The target is YhcF, a DNA-binding transcriptional regulator of the GntR family from Actinomycetota. Its site consists mainly of two loops and the adjoining ends of helices, a surface rich in proline and alanine.

Target sequence: MIITVDPAATRPPYEQVRGQVEQLIRRGELAQGTRLPTVRQLAGDLGLAVNTVARAYKELEADRLIETRGRNGTFVLASRSEVDDEETRAAATVFARAARRAGLSLAEASRVLDEAW

Starting minibinder, 85 residues: SPLDFEIDPDNGLVYRLMRRLLRRVRREIRRTGKRSFIRQAWRLYYFYKWYKAGTFSEAAAERIIRELIREFRRVKRAYRRGLGR

The two are predicted to dock like this:
Amino acid sequence: MIITVDPAATRPPYEQVRGQVEQLIRRGELAQGTRLPTVRQLAGDLGLAVNTVARAYKELEADRLIETRGRNGTFVLASRSEVDDEETRAAATVFARAARRAGLSLAEASRVLDEAW
Amino acid sequence: SPLDFEIDPDNGLVYRLMRRLLRRVRREIRRTGKRSFIRQAWRLYYFYKWYKAGTFSEAAAERIIRELIREFRRVKRAYRRGLGR
């Protein structure tokens, strides 16, 4: 997991962390069940106070993107927003239409999707 | 305002470095009017804001302010060579 923070940007550092983790989850780069670094580990890596990273994790947890399992650590949940689901379905419709126009079978269309993945 | 703010007169090292940088950046803005120096004032303003909020460990804050100082020196060098705008 690669997170970068600009300490002199307009956006608060905790929001930079929160937003980047959310994007990694949404793009599938952090899969469901992935263990995240501890708050202390990530804070040390980024040069941030522990409370700064803790706030980011709390907001992600409130949004049900991650969950803390006590001493066992913090893990990514399979969470999708209703908006993301609509966009995904719309994109799938466009893709399916193009694939059918090109004469592809479902199996062939699936292979095209796998290659784009 | 990032162009009008003052930095606390605290005697801590990070505070002293920020105040020194602020004076130097403002001097270059007065002398040149260049946007690159105005941007340096903006960057120092936001770093100060986050530092006061307790965002960074003290060791990290010292490294960051020293990097902002190096950033300023690079902008000055580019300007003197005629490469800054």

In the starting complex, the binder's second helix lays Arg43, Tyr46, Phe47 and Trp50 along the target from Asp6 to Pro13. The binder loop that follows meets the target around Leu48, and the third helix adds Ala60 and Ile64. All structures and effects on binding described here are computed rather than measured. Each variant is made from the best design so far, the incumbent, which is replaced only when a variant outranks it.

The first variant changes glycine 54 to tyrosine in the binder's loop, where the glycine only grazes target Ala49 and Thr52. According to the prediction, it binds far worse than the incumbent. No reliable pose emerges, perhaps because the loop needs glycine's small size or backbone freedom.

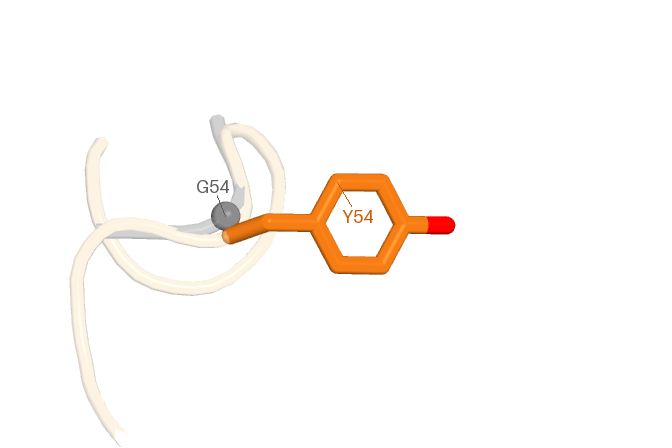
Glycine 54 to tyrosine, with the old residue gray and the new one orange; target residues, blue in the close-ups, are here too distant to be drawn. Dashes in these pictures mark polar contacts in a single prediction; only those that persist from model to model count as bonds in the text.

On the binder's second helix, phenylalanine 47 to arginine replaces a ring that rests on target Ala8. In the model, this looks like a much worse binder than the incumbent. It cannot be placed with confidence, and a charged side chain plausibly suits the alanine's methyl group poorly.

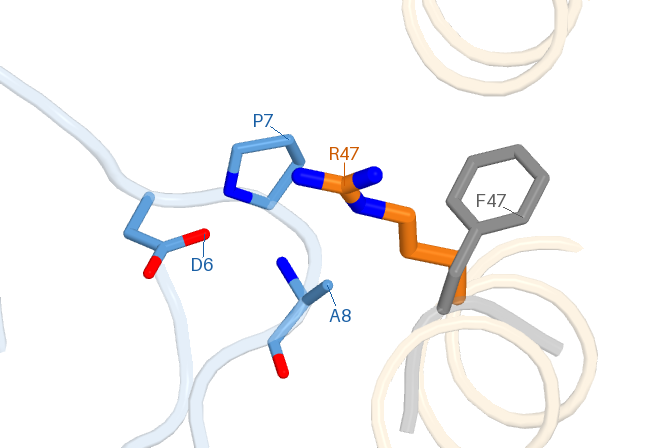
Phenylalanine 47 to arginine, laid onto the earlier design's pose, with target Asp6, Pro7 and Ala8.

Phenylalanine 47 to leucine offers target Ala8 an aliphatic partner instead. Predicted binding strength seems far lower than for the incumbent. The pose is again uncertain, suggesting that hydrophobicity alone does not replace the ring.

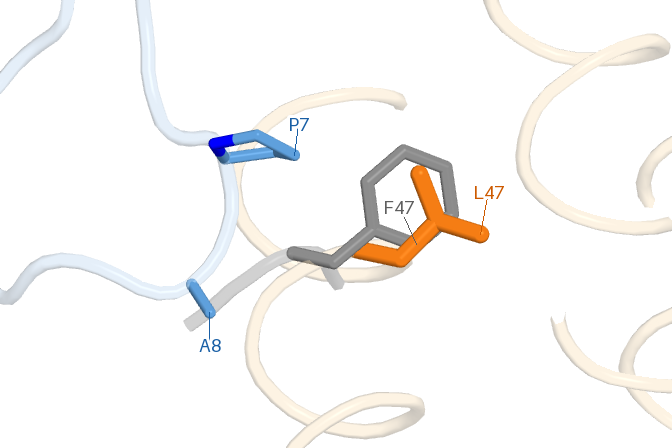
Phenylalanine 47 to leucine, with target Pro7 and Ala8.

In the binder's loop, phenylalanine 56 to isoleucine alters a residue lying against target Pro7 and Leu48. The variant is predicted to bind about as well as the incumbent and is not kept. Isoleucine retains only Pro7, but binder Ser57 gains hydrogen bonds to target Gly47 and binder Thr55 settles against target Thr52, which may compensate.

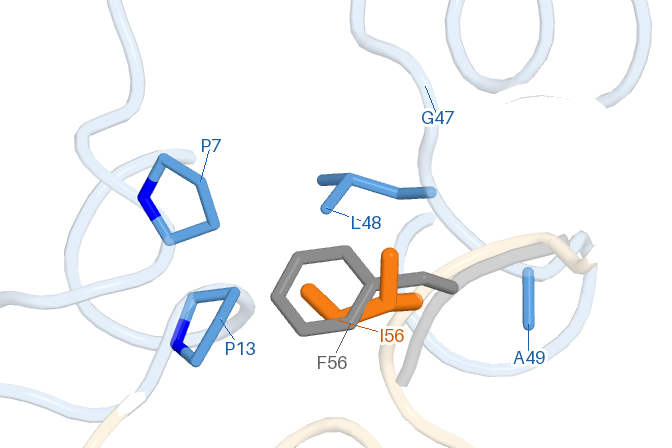
Phenylalanine 56 to isoleucine, with target Pro7, Pro13 and Gly47 to Ala49.

Tyrosine 46 to leucine, on the second helix, exchanges a ring that spans target Ala8, Ala9 and Thr10. The modelled variant looks like a far poorer binder than the incumbent. It has no dependable pose; a branched side chain may cover this loop less well than a flat one.

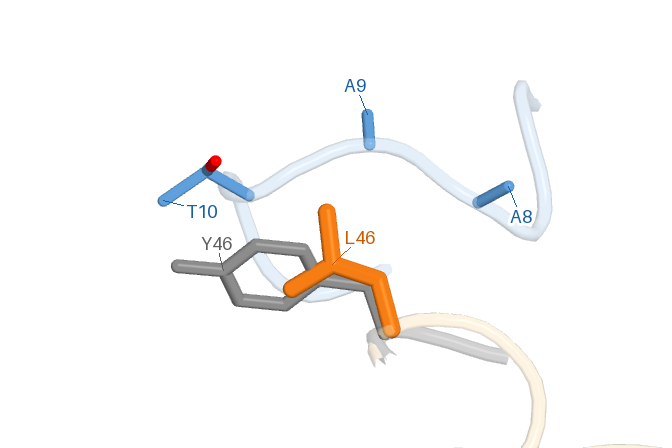
Tyrosine 46 to leucine, with target Ala8, Ala9 and Thr10.

Tyrosine 46 to threonine keeps a hydroxyl at the position facing those three target residues. Computed binding strength falls far below the incumbent's. The complex is poorly defined, and threonine probably lacks the reach of the ring.

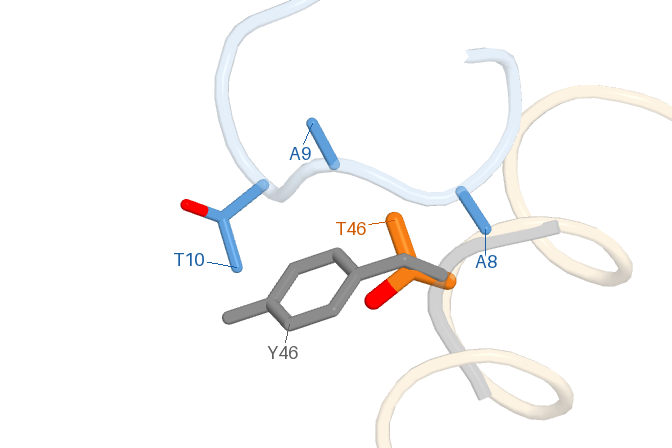
Tyrosine 46 to threonine, with target Ala8, Ala9 and Thr10.

Serine 57 to glutamine lengthens a binder loop residue that only brushes target Gly47, Leu48 and Ala49. According to the prediction, this variant binds far better, and it becomes the incumbent. Gln57 lies against Gly47 and Leu48, makes a backbone-to-backbone hydrogen bond with the former and bonds to the backbone of the latter. The longer polar side chain appears to fasten the two loops together.

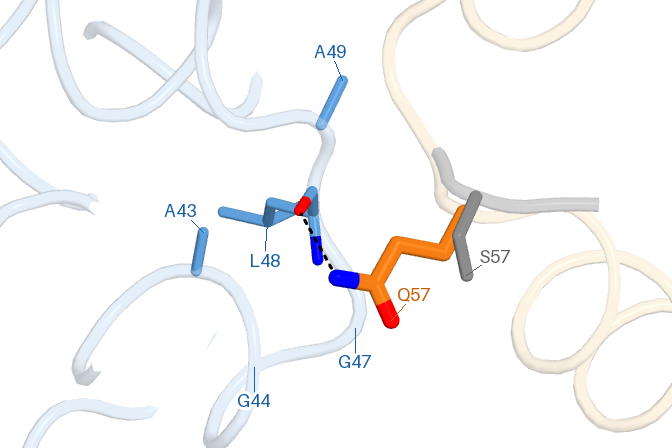
Serine 57 to glutamine, with target Ala43, Gly44 and Gly47 to Ala49.

Glutamine 57 to valine puts a short, nonpolar group at this contact with target Gly47 and Leu48. In the model it looks like a worse binder than the incumbent. Valine preserves the Gly47 interactions but loses both with Leu48, which suggests that these contribute to glutamine's advantage.

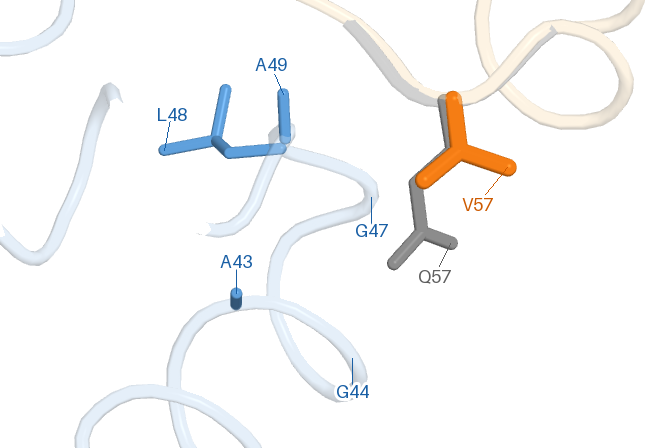
Glutamine 57 to valine, with target Ala43, Gly44 and Gly47 to Ala49.

Phenylalanine 56 to isoleucine recurs with Gln57 in place, where the binder's ring touches target Pro13 as well as Pro7 and Leu48. Predicted binding seems much weaker than for the incumbent. Isoleucine holds only Pro7, and binder Thr55 loses Pro13. The earlier compensation may be unavailable because Gln57 already bonds to target Gly47: the cost of a change can depend on its neighbours.

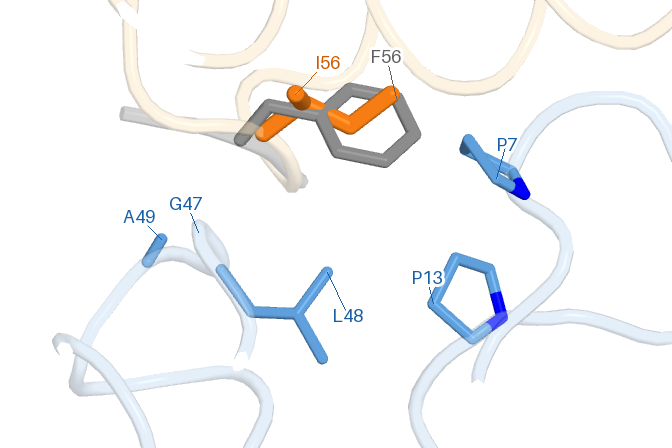
Phenylalanine 56 to isoleucine, with target Pro7, Pro13 and Gly47 to Ala49.

Phenylalanine 47 to tryptophan enlarges the binder's ring over target Ala8. The prediction has it binding much like the incumbent, so phenylalanine stays. Trp47 reaches target Pro7 as well as Ala8, while binder Tyr46 loses Ala8, possibly an even trade.

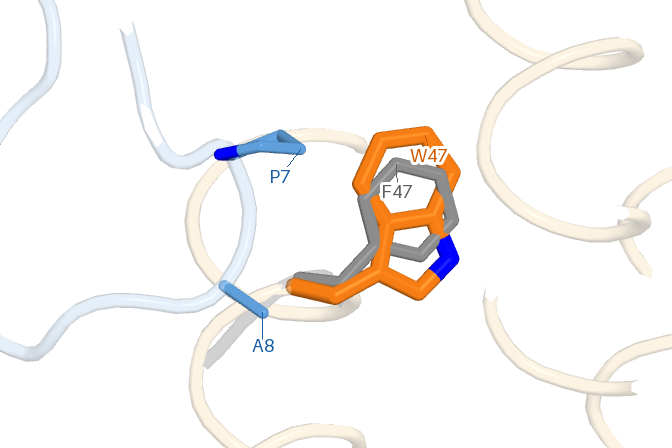
Phenylalanine 47 to tryptophan, with target Pro7 and Ala8.

Tyrosine 46 to glutamine substitutes a flexible amide for the binder's ring along target Ala8 to Thr10. By computation, it looks like a weaker binder than the incumbent. Glutamine touches all three residues, but binder Trp50 loses target Arg11, hinting that the ring also helps position its neighbour.

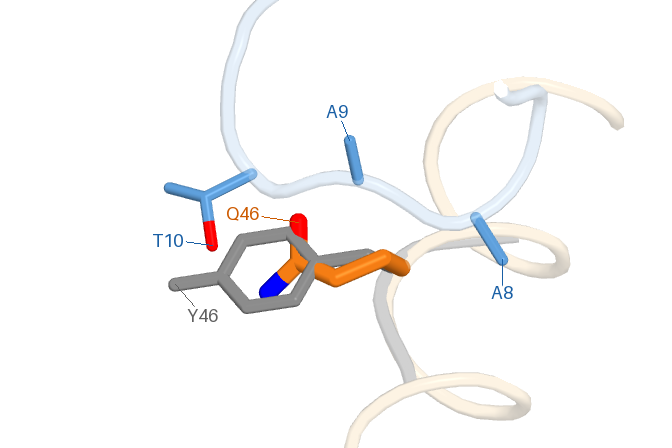
Tyrosine 46 to glutamine, with target Ala8, Ala9 and Thr10.

Tyrosine 46 to leucine returns at the same stretch of target, now in the binder carrying Gln57. Expected binding strength is far lower than for the incumbent. Leucine meets the same three residues, yet binder Phe47 loses target Ala8 and binder Trp50 loses target Arg11. The cost seems to spread along the helix.

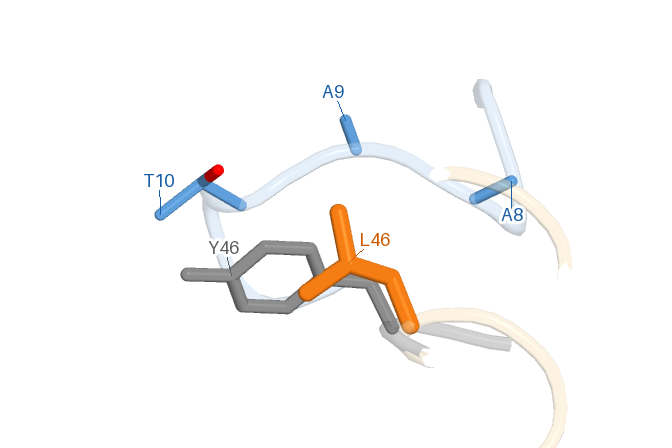
Tyrosine 46 to leucine, with target Ala8, Ala9 and Thr10.

Threonine 55 to arginine changes a binder loop residue that rests on target Pro13 and hydrogen-bonds through its backbone to target Ala49 and Thr52. The variant is predicted to bind far worse than the incumbent. No trustworthy pose results; crowding, or repulsion from the target's own Arg55 nearby, could be responsible.

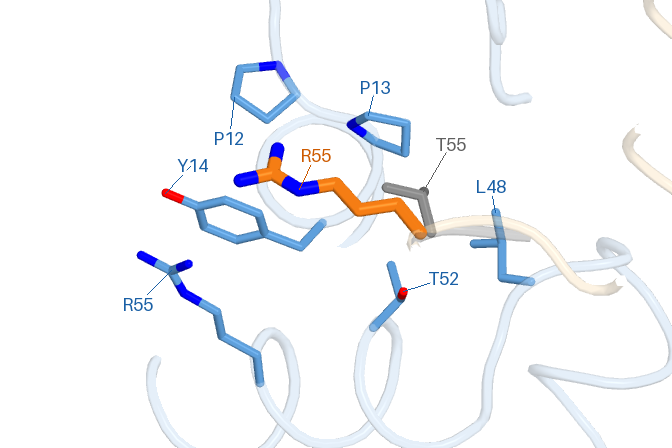
Threonine 55 to arginine, laid onto the earlier design's pose, with target Pro12, Pro13, Tyr14, Leu48, Thr52 and Arg55.

Glutamine 57 to tryptophan brings a large ring to the binder's contact with target Gly47 and Leu48. The modelled variant looks like a much poorer binder than the incumbent. Its placement is uncertain, perhaps because a rigid indole cannot follow the target backbone as glutamine does.

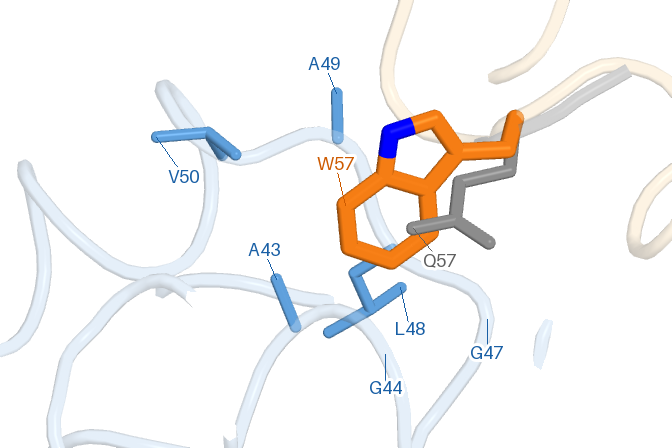
Glutamine 57 to tryptophan, laid onto the earlier design's pose, with target Ala43, Gly44 and Gly47 to Val50.

Phenylalanine 56 to valine shortens the binder side chain lying among target Pro7, Pro13 and Leu48. Computed binding strength seems far below the incumbent's. Valine makes only glancing contact with target Pro7 and Gly47 to Ala49, and is probably too small to bridge the two loops.

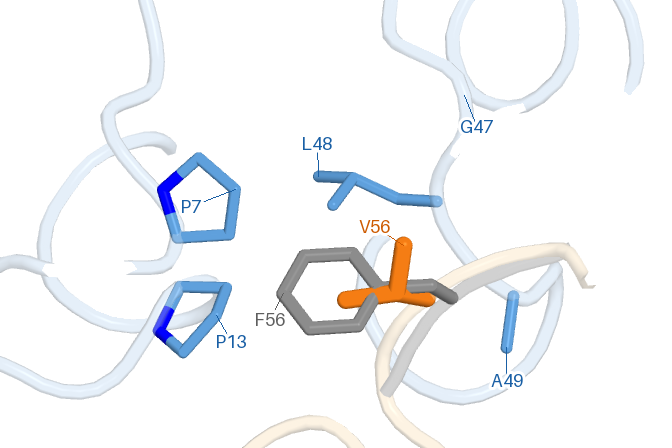
Phenylalanine 56 to valine, with target Pro7, Pro13 and Gly47 to Ala49.

Tyrosine 46 to tryptophan widens the binder's ring across target Ala8, Ala9 and Thr10. According to the prediction, it binds better than the incumbent, and the change is carried forward. Trp46 keeps all three contacts and adds a hydrogen bond to Thr10. Either that bond or the broader aromatic face may account for the gain.

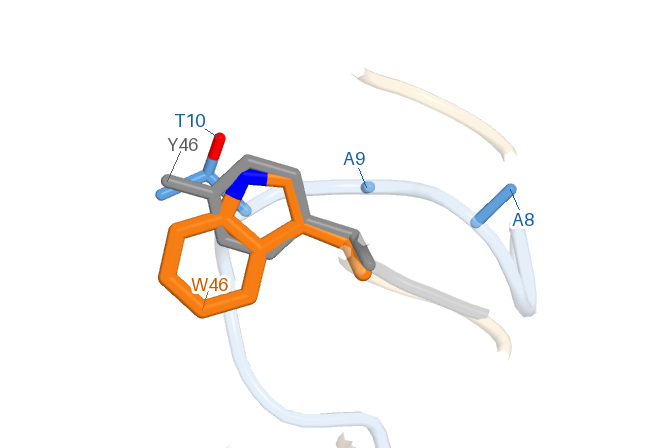
Tyrosine 46 to tryptophan, with target Ala8, Ala9 and Thr10.

Arginine 43 to aspartate, on the second helix, replaces a residue that forms a salt bridge with target Asp6 and leans on target Ala8. In the model this looks like a far worse binder than the incumbent. No convincing pose is found, as might follow from setting two negative charges face to face.

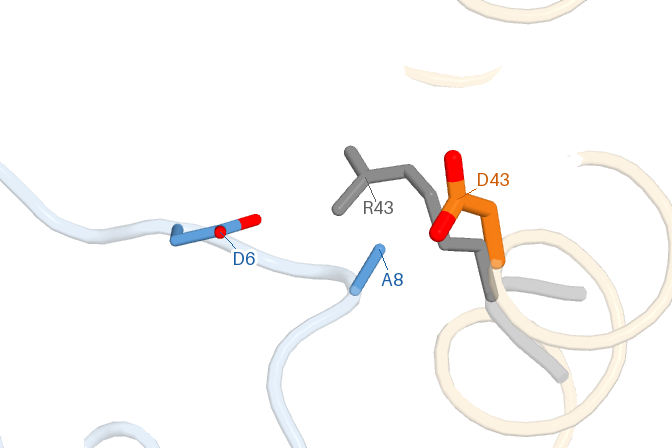
Arginine 43 to aspartate, with target Asp6 and Ala8.

Threonine 55 to aspartate places a carboxylate at the binder loop position touching target Pro13, Ala49 and Thr52. Predicted binding strength seems higher than for the incumbent, and the change is kept. Asp55 retains Pro13 and the backbone bond to Ala49, and now both presses against Thr52 and hydrogen-bonds to it, although binder Trp46 loses its bond to target Thr10. A closer fit at Thr52 may explain the gain, as may attraction to the target's Arg55, which would also fit the result for arginine here.

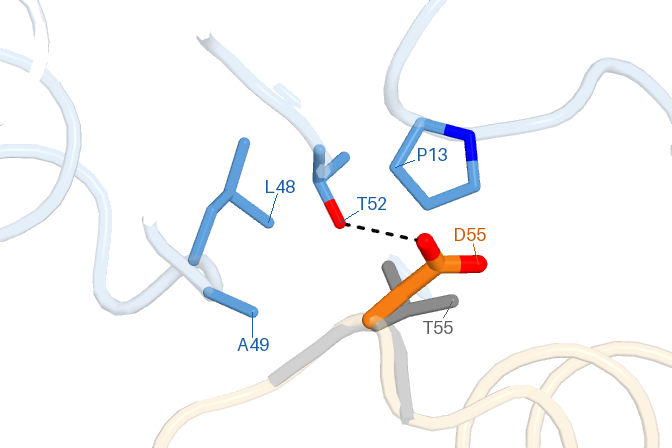
Threonine 55 to aspartate, with target Pro13, Leu48, Ala49 and Thr52.

The best design overall combines serine 57 to glutamine, tyrosine 46 to tryptophan and threonine 55 to aspartate. It is predicted to bind far better than the starting design, and its interface is modelled with confidence.

Final sequence: SPLDFEIDPDNGLVYRLMRRLLRRVRREIRRTGKRSFIRQAWRLYWFYKWYKAGDFQEAAAERIIRELIREFRRVKRAYRRGLGR

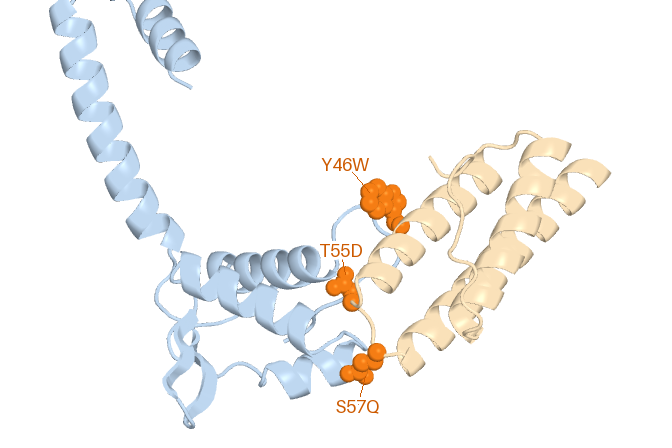
The final complex, with the target pale blue, the binder pale orange and the changed side chains Trp46, Asp55 and Gln57 as orange spheres.

Against this target, the predictions favor an aromatic helix face laid along the loop that begins at Asp6. Binder position 46 does best with tryptophan, followed by tyrosine, and position 47 accepts phenylalanine or tryptophan. Binder Arg43 supplies a positive partner for target Asp6. The binder's Trp50, Ala60 and Ile64 also make contact, but no variant tests them.

In the binder's loop, the predictions favor glycine at 54, a short acidic side chain at 55, phenylalanine at 56 to span the target's prolines and Leu48, and glutamine at 57 to bond with the target backbone. They weigh against non-aromatic residues at 46 and 47, a negative charge at 43, smaller branched side chains at 56 once Gln57 is present, valine at 57, and bulky replacements at 54, 55 and 57.